Variants of a nanobody against a bacterial PIN domain-containing protein

The site on this bacterial PIN domain-containing protein posed a problem of mixed chemistry. Its largely helical surface set hydrophobic side chains among acidic, basic and neutral polar ones, so a binder had to cover nonpolar surface without stranding polar groups away from water. All structures and changes in binding described here were predicted, not measured.

Target sequence: MIGLDTNVLVRFLTQDDPLQSAQANAFIERQLSPAEPGIIGHIVLCEVGWVLSRAYGYSREQVADALGALLTCRDFQVESPDLGILALQDYRHGTADFSDYLLGRAHQRLGARYTVTFDRKAAEVSQFALLA

Starting nanobody (VHH), numbered sequentially along the chain: EVQLVESGGGLVQAGGSLRLSCAASGFTGPIEIMDWYRQAPGKQRVVVASILSNGVTAYSNSVKGRFTISRDNAKNTVYLQMNSLKPEDTAVYYCAAKESTNRLGFKSYWGQGTQVTVSS

Modelled complex:
Amino acid sequence: MIGLDTNVLVRFLTQDDPLQSAQANAFIERQLSPAEPGIIGHIVLCEVGWVLSRAYGYSREQVADALGALLTCRDFQVESPDLGILALQDYRHGTADFSDYLLGRAHQRLGARYTVTFDRKAAEVSQFALLA
Amino acid sequence: EVQLVESGGGLVQAGGSLRLSCAASGFTGPIEIMDWYRQAPGKQRVVVASILSNGVTAYSNSVKGRFTISRDNAKNTVYLQMNSLKPEDTAVYYCAAKESTNRLGFKSYWGQGTQVTVSS
């Protein structure tokens, strides 16, 4: 199995660089399969979300769709993908960053009753509590 | 015309079980994600369980171990088996689906909802 870095996935998702996007496409299409998938860690998933939103101006729906494509692709194996999909659904219906929702879900998996935060947007879901 | 039709809701005593069904029709592309959401009175709609086309399932902590999501691809139907029901599970339960439209595009669809009431 082979790990995928954020910049490879961004080229694949956006098709914004004729050379590097073509190289990413070729690698993903020719080297990866359900039997030998590309690995996507939570750090990379969060970075993709950030980059698409901040650098490429994607709307929340567009970011959510892109992350959903990564989670559903048979050629990829996402770290703890159940946490990823729960965080994605939180993201679609909330106002905080995707990484906040993934953090909250991951902490619950580790046994946390809630995560304290200064972020009012994240504290709108029960995984978080605002630290006053 | 795309339709999601939920069924199987009702009144049940605490500790009981219900099985919800959501029949999907009219889709032209693959359904990649199917979800169950619920909305309790005066609360926001929240995800309960998800199932992806690759077989991955996810559950909110409040239902994990008690609820099971499953999918019959031949019938385009998703199920939610709800065991050990508690009064706090009382809500309208909604089926949702994400249909793939292109490389990165999804269309979202919602059912009308089915009421689940758990009496103490």

In the starting model, CDR1 and CDR2 lay across target T72 and I85, CDR3 reached target L13 and A69, and the framework met target Q89 and H93. Each trial was made on the current lead, the best design up to that point, and compared with it.

1. For the G105->Y variant, predicted binding deteriorated. Binder G105, in CDR3, had only grazed target D65, and the tyrosine variant could not be placed reliably. The loop may have needed glycine's flexibility or lacked room for a ring.

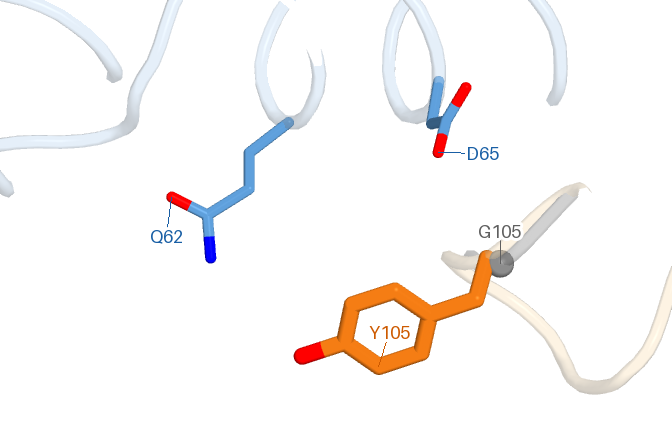
G105->Y near target Q62 and D65, with the old residue in gray, the new one in orange and target residues in blue. Throughout, dashed lines are the polar contacts of just the one model drawn; some don't hold up in repeat predictions, and the text doesn't count them.

2. Swapping in L104->V gave a stronger predicted binder. In CDR3, leucine had rested on target L13 and A66, while valine kept L13 and exchanged A66 for A69. The shift may have seated the loop better on this nonpolar patch, and the variant became the current lead.

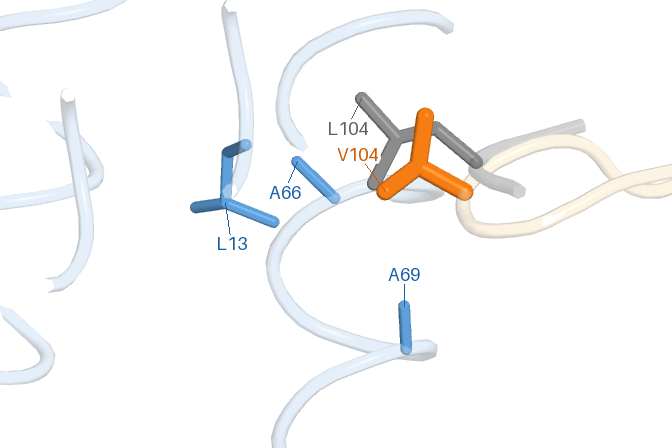
L104->V with target L13, A66 and A69.

3. With I33->S installed, the binder was predicted to be far inferior. Binder I33, in CDR1, had bridged target T72 and I85, and no dependable pose emerged with serine. A small polar side chain probably could not replace that hydrophobic cover, and I33 stayed.

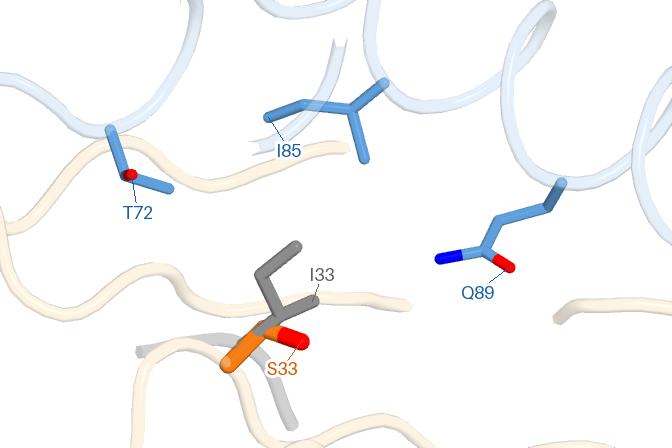
I33->S with target T72, I85 and Q89.

4. Engineered into the current lead, E32->H greatly loosened modelled binding. Binder E32, in CDR1, had lain against target T72, whereas the histidine variant's placement was uncertain. Glutamate had shown no salt bridge to the target, so its contacts did not explain so large a loss.

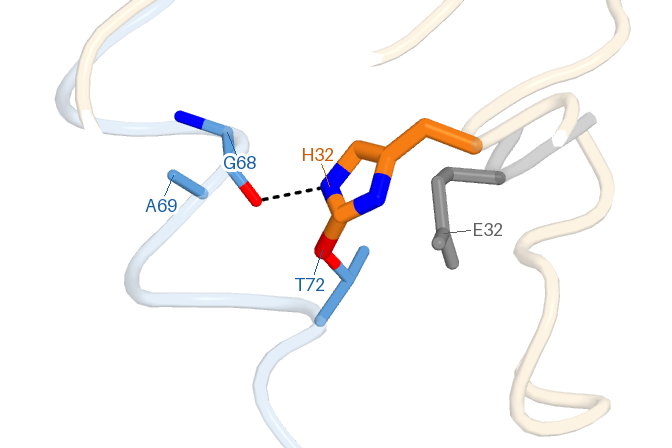
E32->H with target G68, A69 and T72.

5. The verdict on D35->E, A58->D and Y59->R together was much worse predicted binding. Binder D35 in CDR1 had hydrogen-bonded to target Q89. In CDR2, A58 had sat against target D82 and L86, and Y59 had brushed L86. The variant had no trustworthy pose. A new carboxylate beside target D82 may have been repelled, but the three replacements could not be judged separately.

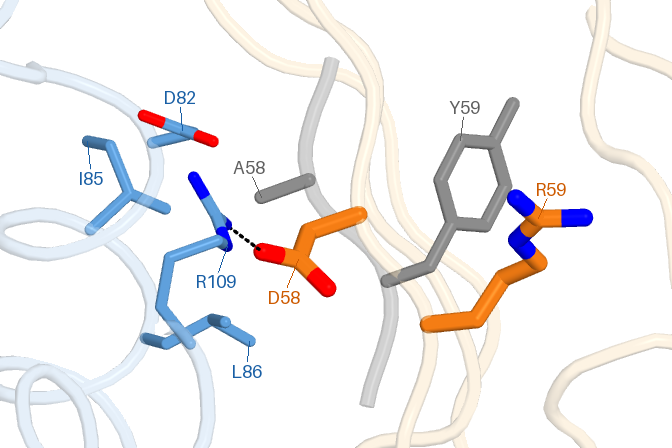
A58->D and Y59->R with target D82, I85, L86 and R109.

6. In summary, E32->Y was a large predicted setback. Where glutamate had leaned on target T72, tyrosine gave no settled binding geometry. Together with histidine, this suggested that rings suited the position poorly, although both replacements also removed a negative charge.

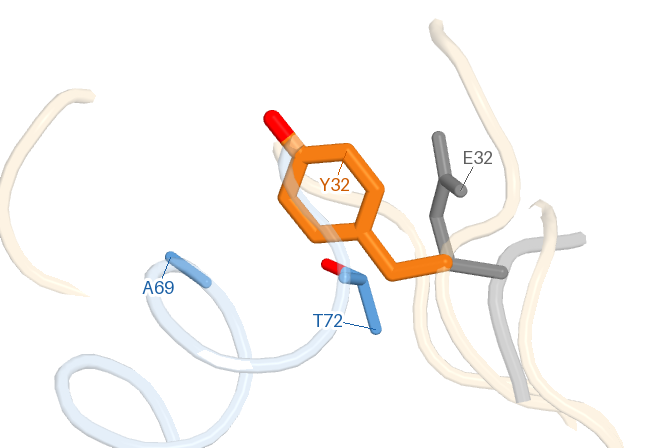
E32->Y with target A69 and T72.

7. For the S50->N variant, computed binding fell sharply. Binder S50, in CDR2, had fitted against target I85, and the variant's own contacts could not be assigned. Asparagine's larger polar amide was plausibly hard to accommodate beside that hydrocarbon side chain.

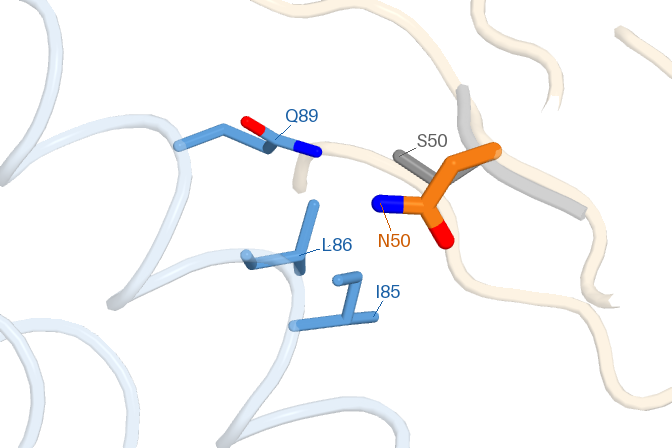
S50->N, laid onto the earlier design's pose, with target I85, L86 and Q89.

8. Swapping in S50->I, L52->F and V104->D left a far weaker predicted binder. Binder S50 had contacted target I85, L52 in CDR2 had covered target L71, T72 and I85, and V104 had met target L13 and A69. No convincing complex was obtained. Crowding in CDR2 and a charge on the nonpolar patch were both possible causes. The current lead still carried only L104->V.

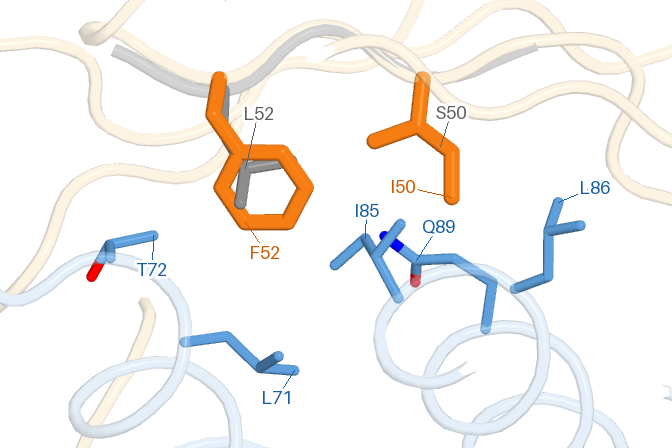
L52->F and S50->I, laid onto the earlier design's pose, with target L71, T72, I85, L86 and Q89.

9. With N54->T installed, the model indicated a superior binder. In CDR2, asparagine had hydrogen-bonded to the backbone of target L71. Threonine instead packed against target T72, and neighbouring binder S53 gained a backbone hydrogen bond to target R74. The short, branched side chain may have settled the loop in a way that outweighed the lost bond. T54 was carried forward.

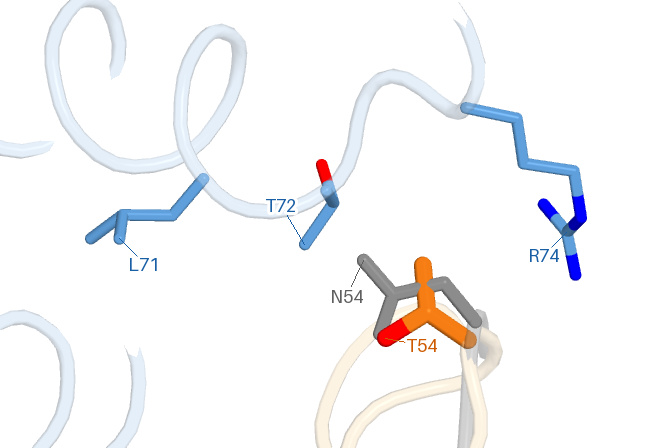
N54->T with target L71, T72 and R74.

10. Introduced into the current lead, Y59->W loosened predicted binding. Tyrosine and tryptophan both made only glancing contact with target L86, so the contacts offered no explanation. Y59 was retained.

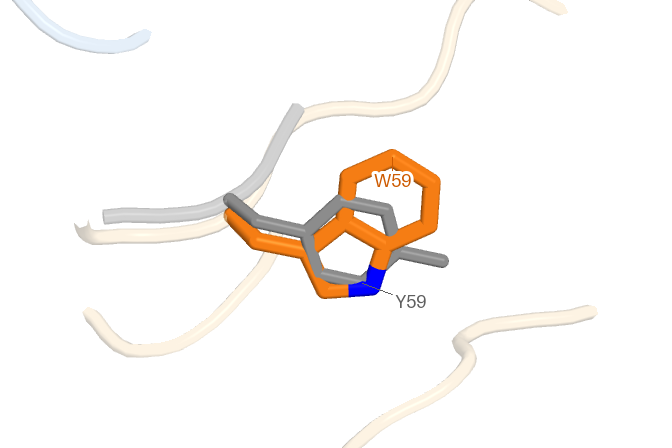
Y59->W, with no target residue close enough to be drawn.

11. The result for A58->Y was much poorer expected binding. Alanine's methyl group had nestled against target D82 and L86, while the tyrosine variant found no reliable placement. The ring was probably too large for that space.

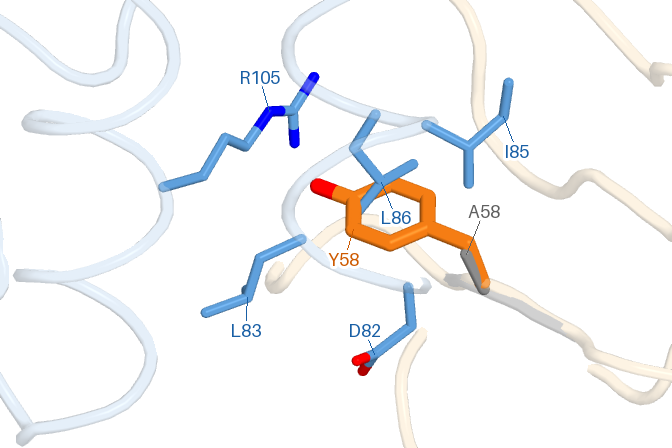
A58->Y, laid onto the earlier design's pose, with target D82, L83, I85, L86 and R105.

12. Taken together, E32->S, S53->G and Y59->H amounted to a major computed setback. Binder S32 still touched target T72 and H59 still skimmed target L86, but G53 lost the backbone hydrogen bond to target R74. Elsewhere, binder V56 lost packing against target D82, and binder R103 lost its hydrogen bond to target N25. Glycine may have made CDR2 too mobile, though its effect was not isolated.

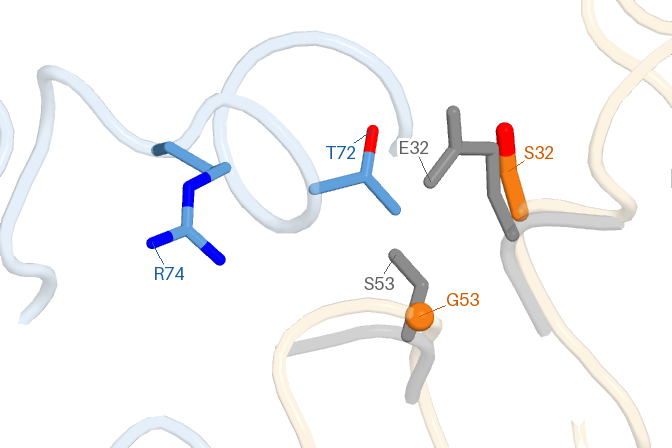
E32->S and S53->G with target T72 and R74.

13. For the V104->F variant, predicted binding improved. Phenylalanine kept valine's contacts with target L13 and A69 and added target F12, plausibly burying more of the hydrophobic patch. Since the smaller valine had outranked leucine, shape and placement seemed to matter more than size alone. This variant became the current lead.

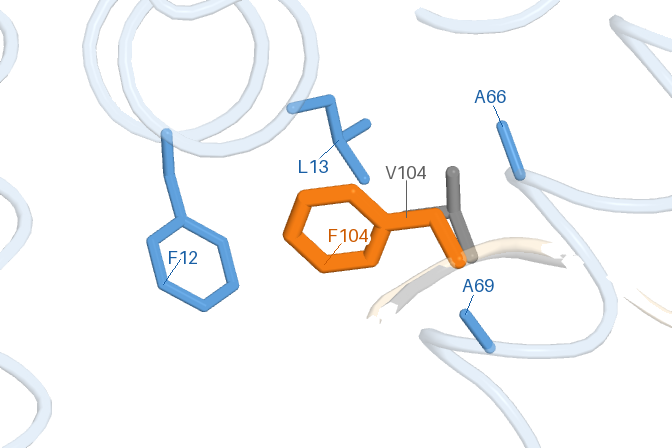
V104->F with target F12, L13, A66 and A69.

14. Swapping in E32->D, S53->R and F104->I produced a much weaker binder in the prediction. Binder E32 had contacted target T72, the S53 backbone had bonded to target R74, and F104 had covered target F12, L13 and A69. The new complex was poorly defined. A shortened acid, a positive charge near target R74 or the missing ring could each have contributed, and none was kept.

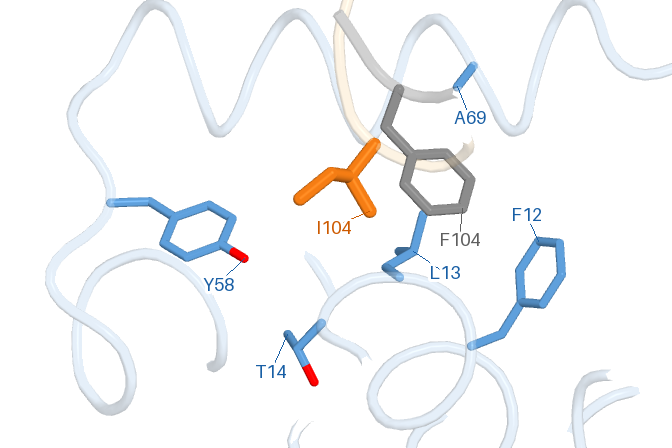
F104->I with target F12, L13, T14, Y58 and A69.

15. With S50->T, K98->E and R103->E installed, the binder was computed to be superior. Binder T50 kept the contact with target I85. In CDR3, K98 had pressed against the like-charged target R92, whereas E98 only brushed target Q89 and R92. Binder R103 had made a hydrogen bond to target N25 and a salt bridge with target E29, while E103 held no lasting contact. Relief of repulsion near target R92 may have outweighed those losses, but no replacement was tested alone. All three were carried forward.

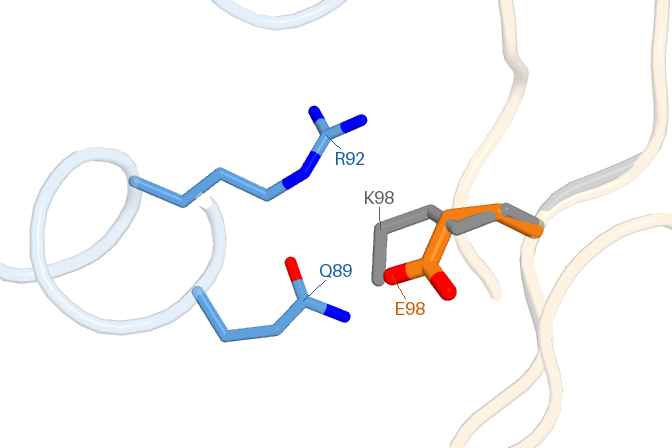
K98->E with target Q89 and R92.

16. Built into the current lead, A58->V, F104->H and F106->R severely loosened predicted binding. Binder A58 had met target D82 and L86, and F104 had covered the patch around target L13. In CDR3, F106 had lain across target D65, G68 and A69, with a backbone hydrogen bond to D65. The variant gave no credible pose. Polar groups in place of two hydrophobic rings, or extra bulk at binder position 58, could have been responsible.

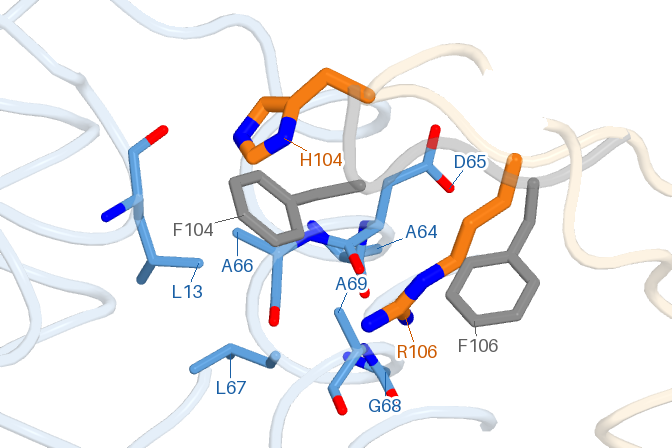
F104->H and F106->R, laid onto the earlier design's pose, with target L13 and A64 through A69.

The best design overall came from trial 15 and differed from the start by S50->T, N54->T, K98->E, R103->E and L104->F. It was predicted to bind far better than the start, with a confidently modelled interface.

Final sequence: EVQLVESGGGLVQAGGSLRLSCAASGFTGPIEIMDWYRQAPGKQRVVVATILSTGVTAYSNSVKGRFTISRDNAKNTVYLQMNSLKPEDTAVYYCAAEESTNEFGFKSYWGQGTQVTVSS

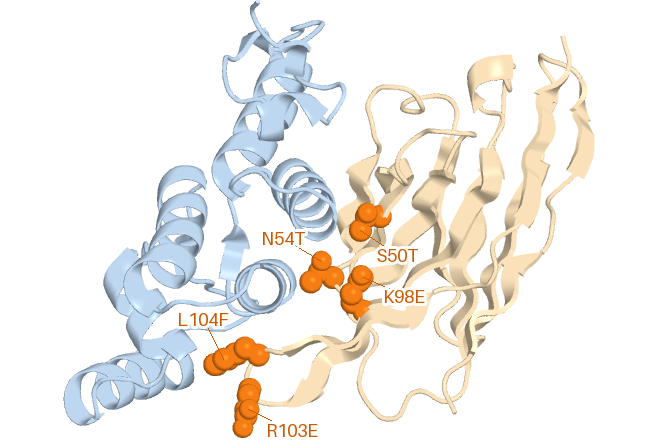
The whole final complex, with the target in pale blue, the binder in pale orange and side chains that differ from the start as orange spheres.

For this target, the predictions favored hydrophobic cover of two patches: binder I33 and L52 over target T72 and I85, and binder F104 and F106 over the surface around target F12, L13 and A69. Single replacements supported isoleucine at binder position 33 and phenylalanine at 104, along with glutamate at 32 and threonine at 54, both against target T72. Hydrogen bonds completed the modelled interface, from binder D35 to target Q89, from binder Y37 to target Q89 and H93, and from the backbones of binder S53 and F106 to target R74 and D65, respectively.

The predictions also favored small side chains at binder positions 50 (serine or threonine) and 58 (alanine), and possibly no positive charge facing target R92, though that rested on a combined trial. On the binder, they disfavored histidine or tyrosine at 32, serine at 33, asparagine at 50, tyrosine at 58 or 105, and tryptophan at 59. Polar or charged residues at 104 and 106 appeared only in combinations that fared badly, so the case for avoiding them was less certain.